# Fitting two helices to a thioesterase domain

A phenylalanine stands among the strands of this target, a thioesterase domain-containing protein from Alphaproteobacteria, with an arginine and several small polar side chains nearby. The binder is a 74-residue miniprotein that lays two helices across these strands.

Target sequence: MTFDKRAYWQNLLTNTTPPEATAFLGFELIAFDPDAGWVDAAFTLPVQATNPGGDAQGGFVSAMLDEVMSLAGSIVQDGPAMSPTLQMTTSYIRPVPVGQRLIGRGECVRRGRAGIFTQGFLRREDGTLLAQATASCIPRAMPAGT

Starting binder: SSLIGDLERMLRSQSEALAKDLPDDPARAKALFDDIARGIKSDVEQYAADEEPGAIEFLERLARELRAELAPDQ

Structure prediction before any mutation:
Amino acid sequence: MTFDKRAYWQNLLTNTTPPEATAFLGFELIAFDPDAGWVDAAFTLPVQATNPGGDAQGGFVSAMLDEVMSLAGSIVQDGPAMSPTLQMTTSYIRPVPVGQRLIGRGECVRRGRAGIFTQGFLRREDGTLLAQATASCIPRAMPAGT
Amino acid sequence: SSLIGDLERMLRSQSEALAKDLPDDPARAKALFDDIARGIKSDVEQYAADEEPGAIEFLERLARELRAELAPDQ
Repeated sequence: MTFDKRAYWQNLLTNTTPPEATAFLGFELIAFDPDAGWVDAAFTLPVQATNPGGDAQGGFVSAMLDEVMSLAGSIVQDGPAMSPTLQMTTSYIRPVPVGQRLIGRGECVRRGRAGIFTQGFLRREDGTLLAQATASCIPRAMPAGT
Repeated sequence: SSLIGDLERMLRSQSEALAKDLPDDPARAKALFDDIARGIKSDVEQYAADEEPGAIEFLERLARELRAELAPDQ
């Protein structure tokens, strides 16, 4: 009867085929907490994500942050959910390499009635900050059959 | 948690990360923080305007305080 958030998200994120955009980013779930509203994940960008200087294009940096931040906004909802992004501000701190394992952290800051507020941080495995972001998104039920 | 408390936590997390990572470039840290604070204010105005009176004024005051702290040595 009661929706089991942890079981649902654990199964979805580890035992199903991810969306193609998620797979393109090299997403790998590390840990999450639907009660506290955070997600830790790894990313490894393919060479197709490079800018002319050989580092990740900013749009793909934002995409990695958006992935963990939207996921943080989804796991706090009551039921199978998604969190389409309304607005996102990304700060690009350092060049982001492709082909290396990066650590993304997404956090739901507030679940409001009209919108969900999130933040995120992208780091190298040694903890060096590469980028950070804030965003708002819409709470939305996942389509049936998922 | 209240909207004001959540906004404080978010602003502090963002400014602390900048301060820790850019201690020797306060002008850049302040510029990045100004963009962050502007984005948060816009989101609050659009998606949380009715949730708590005084949240925008609090956000503006806290942002000024945290911005000033991004210049740790004078």

All structures here are computed, and each outcome reflects how a prediction model scores the variant's interface, not a measurement. Each trial alters the parent, the best design so far. Residues numbered up to 51 below are the binder's, and those from 86 upward are the target's.

## Arg110 and the neighbouring strands

Trial 1. Binder Leu3, in helix 1, rests against target Arg110, and Glu51, in helix 2, forms a salt bridge with it. Loop residue Leu22 grazes Ile93. What does L3I/L22H/E51L do?

Result: It ranks far worse, and the starting design stays. The model cannot place the variant confidently. Leucine cannot replace the salt bridge, a plausible cost, though any of the changes could contribute.

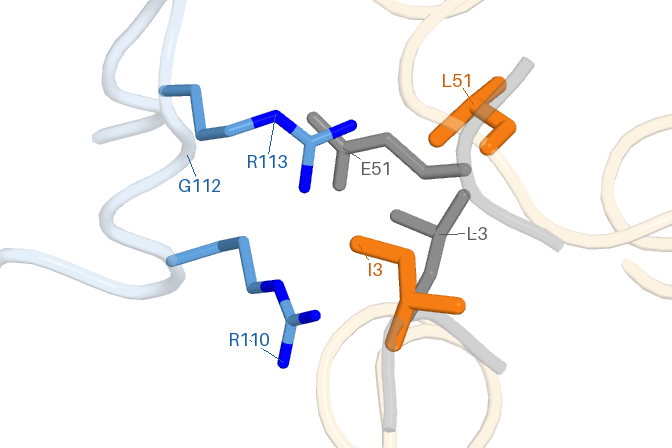
L3I and E51L near target Arg110, Gly112 and Arg113, with old side chains gray, new ones orange and target residues blue. In every panel, a dashed line is a polar contact in that particular model; the description keeps to bonds found in a majority of the models.

Trial 2. In helix 1, Met10 touches Val109 and Thr134, while Gln14 hydrogen-bonds to Gln119, Gln132 and the Ala133 backbone. Asp43, in helix 2, bonds to Gln87 and Ser136. How does M10L/Q14I/D43N compare?

Result: This variant is far inferior by the score and is dropped, with no reliable pose. Isoleucine has no polar group to continue the side-chain bonds of Gln14, which makes it a suspect, but it is not tested alone.

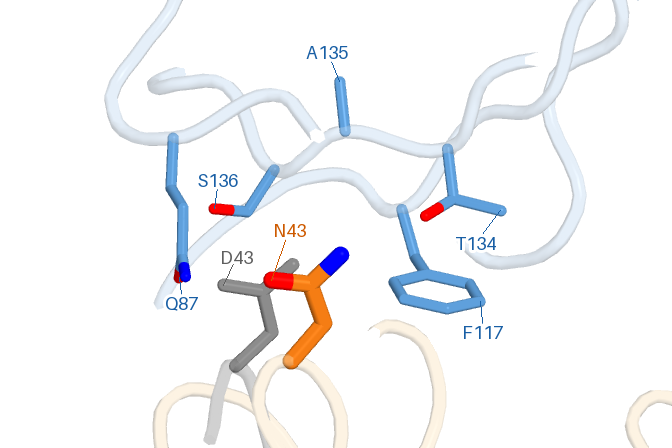
D43N beside target Gln87, Phe117 and Ser136.

Trial 3. Asp6 pairs with Arg110, and Arg9 bonds to the Val109 backbone. Gln46, in helix 2, has no lasting target contact. What follows from D6E/R9K/Q46E?

Result: Binding is predicted to weaken greatly, so the parent stays. Glu6 touches Val109 instead of pairing with Arg110, and neither Lys9 nor Glu46 holds a contact. Keeping a charge evidently does not guarantee keeping its partner, perhaps because reach and shape also matter.

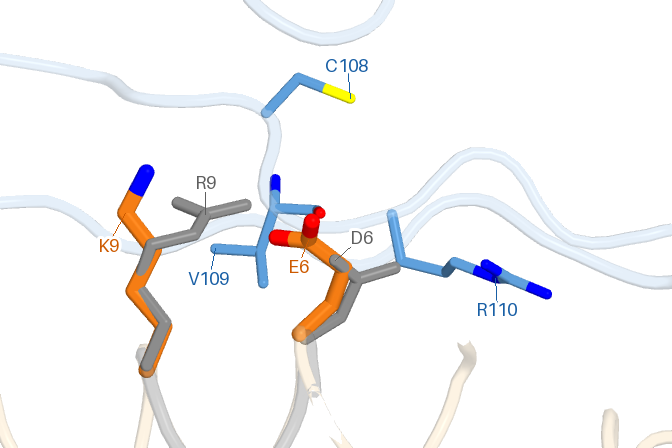
D6E and R9K beside target Val109 and Arg110.

## The Ile93 loop and the face under helix 2

Trial 4. Leu22, in the loop after helix 1, only brushes Ile93. How does the larger, aromatic side chain of L22F fare?

Result: The single change ranks far worse and is discarded. Phe22 does settle against Ile93, so the contacts do not explain the loss. The ring may suit the binder's own loop poorly.

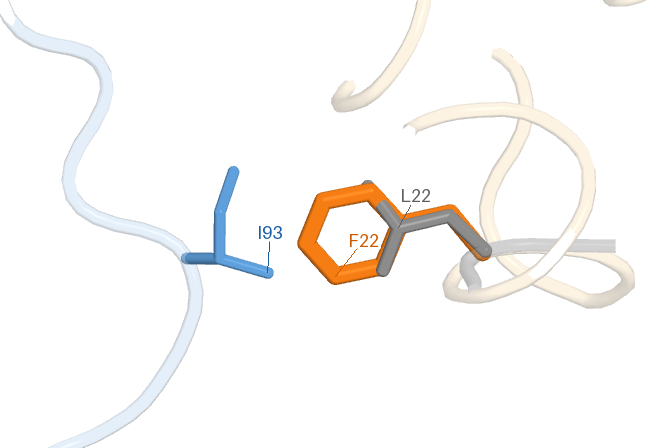
L22F next to target Ile93.

Trial 5. Ser1, at the binder's tip, grazes Arg110. In helix 2, Ile40 touches Thr134, and Tyr47 lies against Leu86, Phe117 and Ser136. Where does S1A/I40F/Y47L land?

Result: It is inferior by the score and is not kept. Ala1 remains peripheral, Phe40 meets Phe117 instead of Thr134, and Leu47 loses Ser136. Arg9 also gives up its backbone bond. Leucine may cover this patch less well than a ring, though the changes cannot be separated.

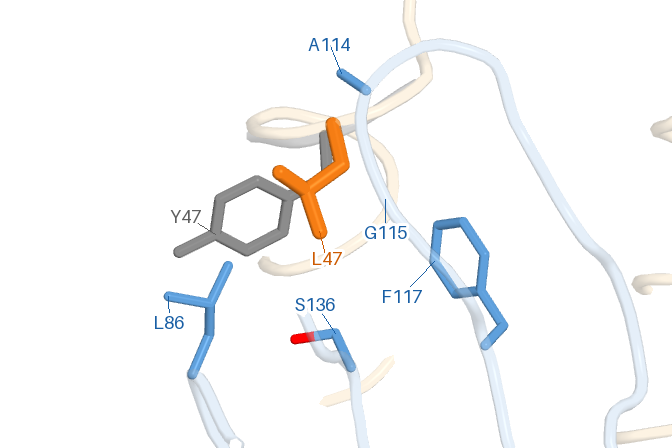
Y47L among target Leu86, Phe117 and Ser136.

Trial 6. Leu3 meets Arg110. In helix 2, Ile36 lightly touches Thr89, Ser91, Gln132 and Thr134, and Ala48 sits against Phe117. What happens with L3I/I36F/A48I?

Result: The ranking is far worse, no dependable pose emerges, and the parent stays. Larger side chains at 36 and 48 may crowd the helix off the strands, but that remains a guess.

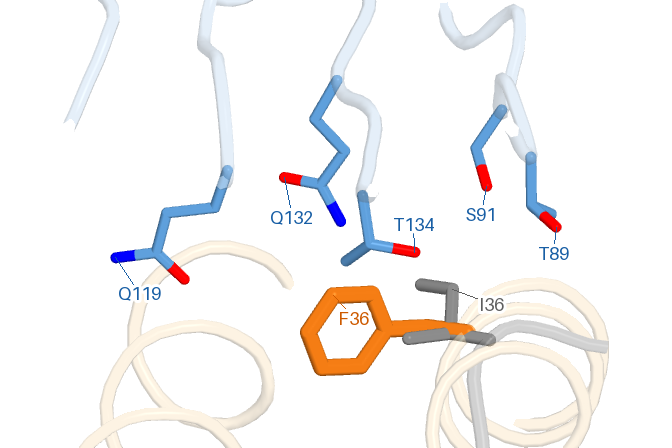
I36F facing target Thr89, Ser91, Gln132 and Thr134.

## From Arg94 to Gln87

Trial 7. Asp21, late in helix 1, pairs with Arg94 and touches Leu129. Asp43 bonds to Gln87 and Ser136, and Tyr47 covers Leu86, Phe117 and Ser136. How does D21E/D43S/Y47F rank?

Result: It ranks better and becomes the parent. Glu21 keeps the salt bridge, Ser43 keeps the hydrogen bonds, and Phe47 rests on Leu86. Elsewhere Met10 gains Gln119, while Arg9 loses its backbone bond. Shedding the tyrosine hydroxyl may suit the greasy patch, but the contacts give no clear reason for the gain.

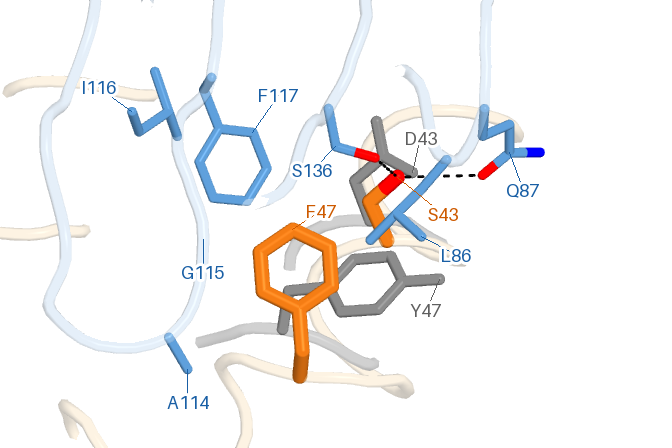
Y47F and D43S near target Leu86, Gln87, Phe117 and Ser136.

Trial 8. Glu21 pairs with Arg94. Gly39, in helix 2, barely reaches Gln87 and Thr89, and Ser43 bonds to Gln87 and Ser136. What is the effect of E21W/G39S/S43D?

Result: The trio is predicted to strengthen binding and is carried forward. Trp21 gives up the salt bridge, lies against Thr128 and Leu129, and bonds to Arg94 through its backbone. Ser39 adds hydrogen bonds to Gln87 and Thr89, and Asp43 fits more closely against Ser136. Both the broad ring and the new hydroxyl could be helping.

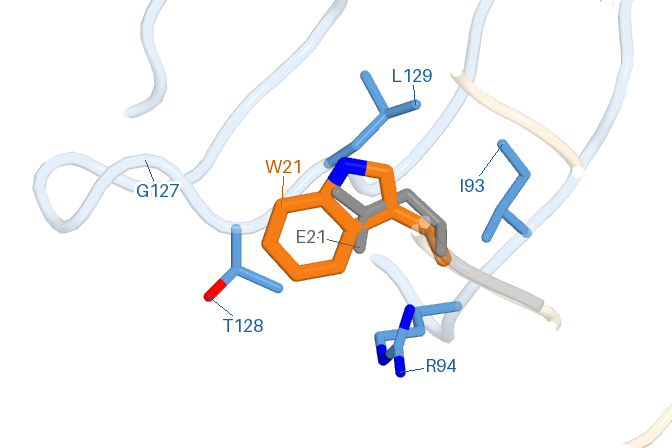
E21W beside target Arg94, Thr128 and Leu129.

Trial 9. Trp21 covers Thr128 and Leu129, Asp35 in helix 2 skims Thr89, and Asp43 bonds to Gln87 and Ser136. How does W21E/D35S/D43Q perform?

Result: By the score it is inferior, so the parent stands. Glu21 regains the Arg94 salt bridge but loses Thr128, and Ser35 stays marginal. Gln43 reaches Ala135 and the Ser136 backbone but no longer bonds to Gln87, and Leu7 leaves Phe117. Losing the ring, or lengthening residue 43, may be responsible.

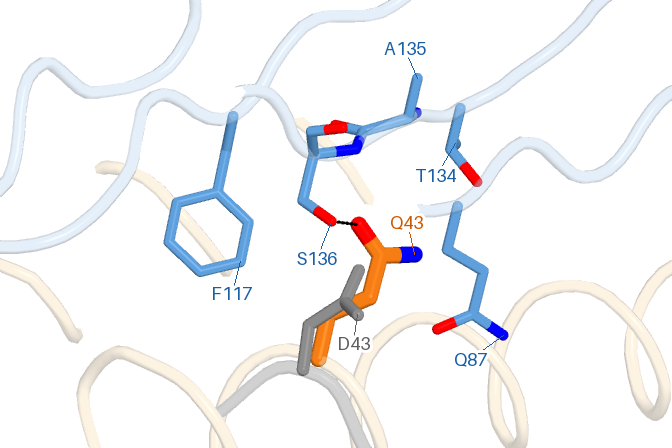
D43Q among target Gln87, Phe117, Ala135 and Ser136.

## The rim of the site

Trial 10. Ala17, in helix 1, now makes only glancing contact with Leu129 and Gln132. What comes of A17E?

Result: The variant ranks better and takes over as parent. Glu17 lies along Phe121 and forms a salt bridge with Arg123, although Trp21 loses its backbone bond to Arg94. This change is isolated, so it earns the credit, probably by reaching a charge that alanine cannot.

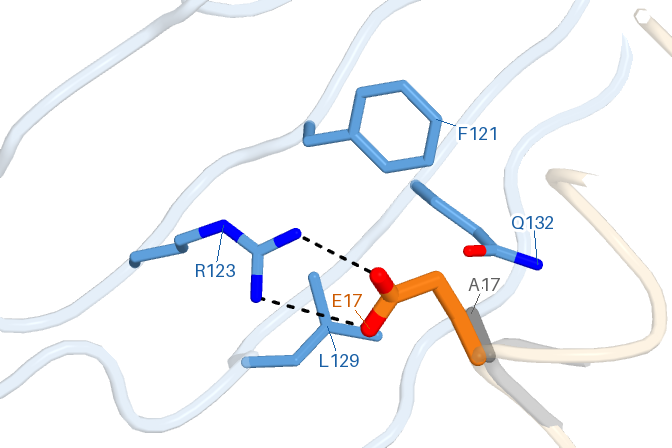
A17E near target Phe121, Arg123, Leu129 and Gln132.

Trial 11. Glu51 pairs with Arg110. What happens when E51D shortens it by a carbon?

Result: The ranking is about the same, and Glu51 is retained. Asp51 pairs with Arg113 instead, so a neighbouring arginine seems to offer an equivalent partner.

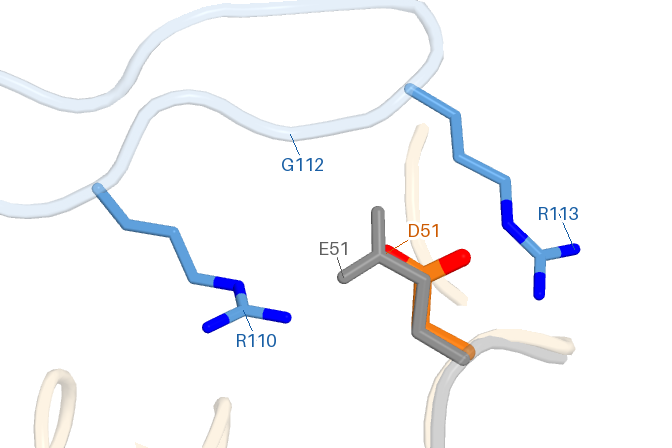
E51D near target Arg110 and Arg113.

Trial 12. Arg28, in helix 2, hydrogen-bonds to the backbone of Tyr92 and Ile93. How does R28K compare?

Result: Predicted binding is essentially unchanged, and the parent stays. Lys28 only grazes those residues, which suggests that the arginine's bonds add little here.

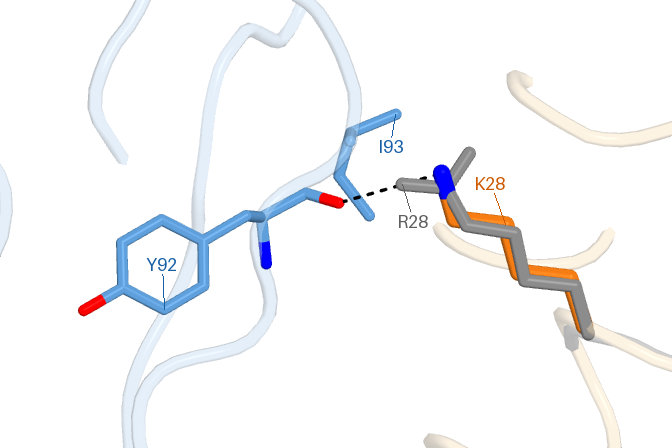
R28K beside target Tyr92 and Ile93.

## Between Arg110 and Phe117

Trial 13. Ser2, in the opening loop, brushes Arg110, Leu3 leans on it, and Ala48 touches Phe117. What does S2R/L3I/A48M bring?

Result: It ranks worse and is set aside. Arg2 finds no steady partner, Ile3 still meets Arg110, and Met48 touches both Arg110 and Phe117. However, Arg110 loses its salt bridge to Asp6 and its bond to the Ser1 backbone. Added bulk or nearby positive charge may disturb it.

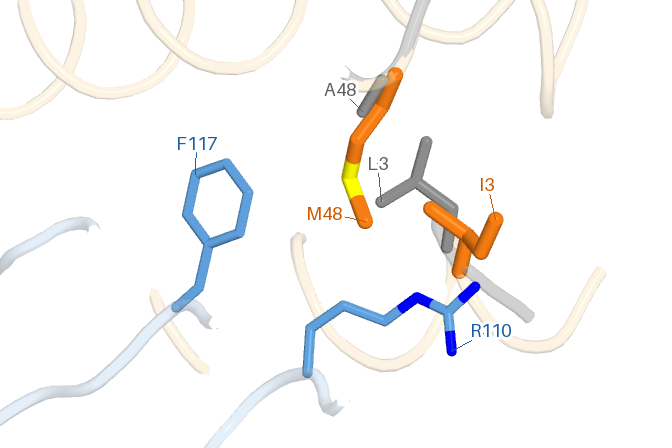
A48M and L3I beside target Arg110 and Phe117.

Trial 14. Asp6 and Glu51 both pair with Arg110, while Met10 rests on Val109, Gln119 and Thr134. Where does D6W/M10N/E51K rank?

Result: It is far inferior, lacks a trustworthy pose, and is dropped. The likely reasons are that both acids are gone, lysine brings a like charge toward Arg110, and asparagine is shorter and more polar than methionine. Their shares are unknown.

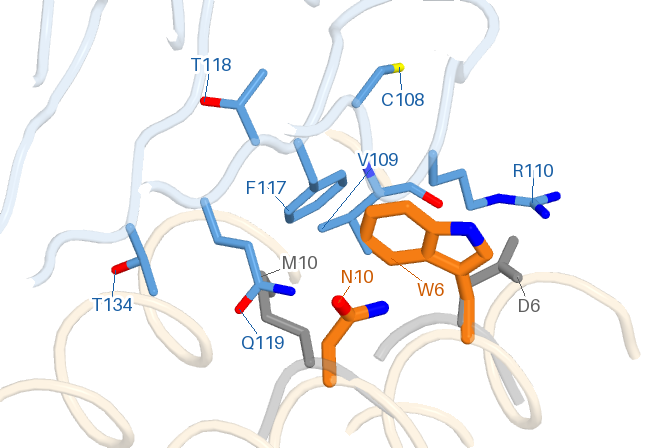
D6W and M10N near target Val109, Arg110, Gln119 and Thr134, with the variant laid onto the parent's pose.

Trial 15. Ser2 skims Arg110, Leu3 lies against it, and Asp35 skims Thr89. How does S2G/L3F/D35P turn out?

Result: It scores about level with the parent, which is kept. Gly2 and Pro35 remain marginal, and Phe3 reaches Phe117 as well as Arg110. Meanwhile Ala48 leaves Phe117, and bonds from Ser1 to Arg110 and Ser39 to Gln87 lapse. Gains and losses may cancel, even with proline, which usually strains a helix.

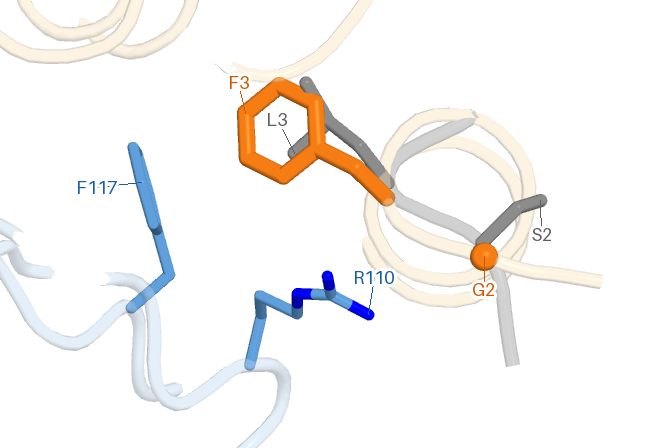
L3F and S2G near target Arg110 and Phe117.

Trial 16. Asp43 bonds to Gln87 and Ser136, and Val44 touches Phe117. Phe47 now spans Leu86, Ala114, Gly115, Phe117 and Ser136. What does D43S/V44Y/F47M do?

Result: Binding is predicted to weaken, and the parent remains. Ser43 keeps its hydrogen bonds, but Tyr44 hardly meets Phe117 and Met47 loses Ala114. Ala48 also leaves Phe117, and Glu51 lets go of Arg110. Since Ser43 appeared in an improved design earlier, the changes at 44 and 47 are the likelier causes.

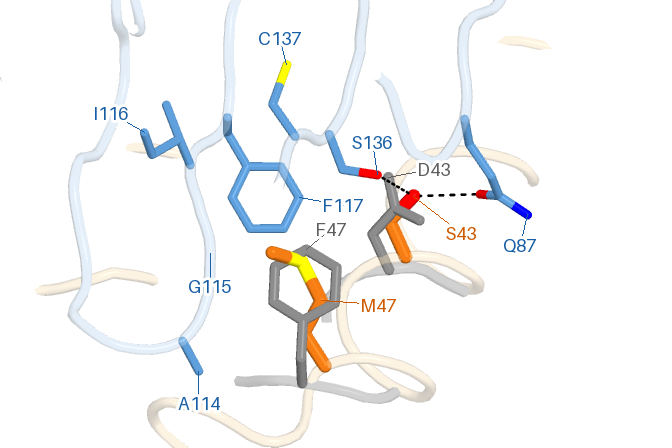
F47M and D43S near target Gln87, Ala114, Phe117 and Ser136.

## What this target wants

The best design comes from trial 10 and carries A17E/D21W/G39S/Y47F relative to the start. It ranks far better than the starting binder, with a confidently predicted interface.

Final binder: SSLIGDLERMLRSQSEELAKWLPDDPARAKALFDDIARSIKSDVEQFAADEEPGAIEFLERLARELRAELAPDQ

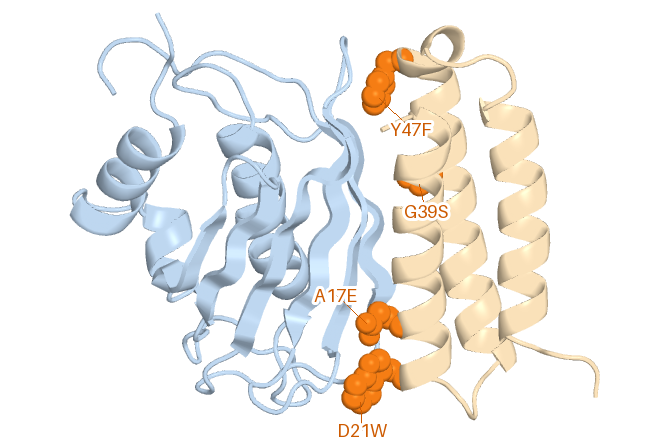
The final complex, with the target pale blue, the binder pale orange and side chains that differ from the start as orange spheres.

Around target Phe117, the predictions favor a nonpolar cluster of binder Leu7, Val44, Phe47 and Ala48, with a ring at 47 and small neighbours. At the arginines they favor acids: Asp6 for Arg110, either acid at 51, and Glu17 for Arg123, the only gain traced to a single change.

Across the strands, the favored design keeps Met10 and the hydrogen-bonding Gln14, and offers short polar side chains at 39 and 43 to Gln87, Thr89 and Ser136. Trp21 covers the loop at Thr128 and Leu129. Positions 3 and 28 appear to allow some variation.

The predictions argue against phenylalanine at 22. With less certainty, because those changes came in groups, they also disfavor breaking the salt bridges to Arg110 without a replacement, making position 14 nonpolar, and adding bulk at 36, 40, 44 or 48.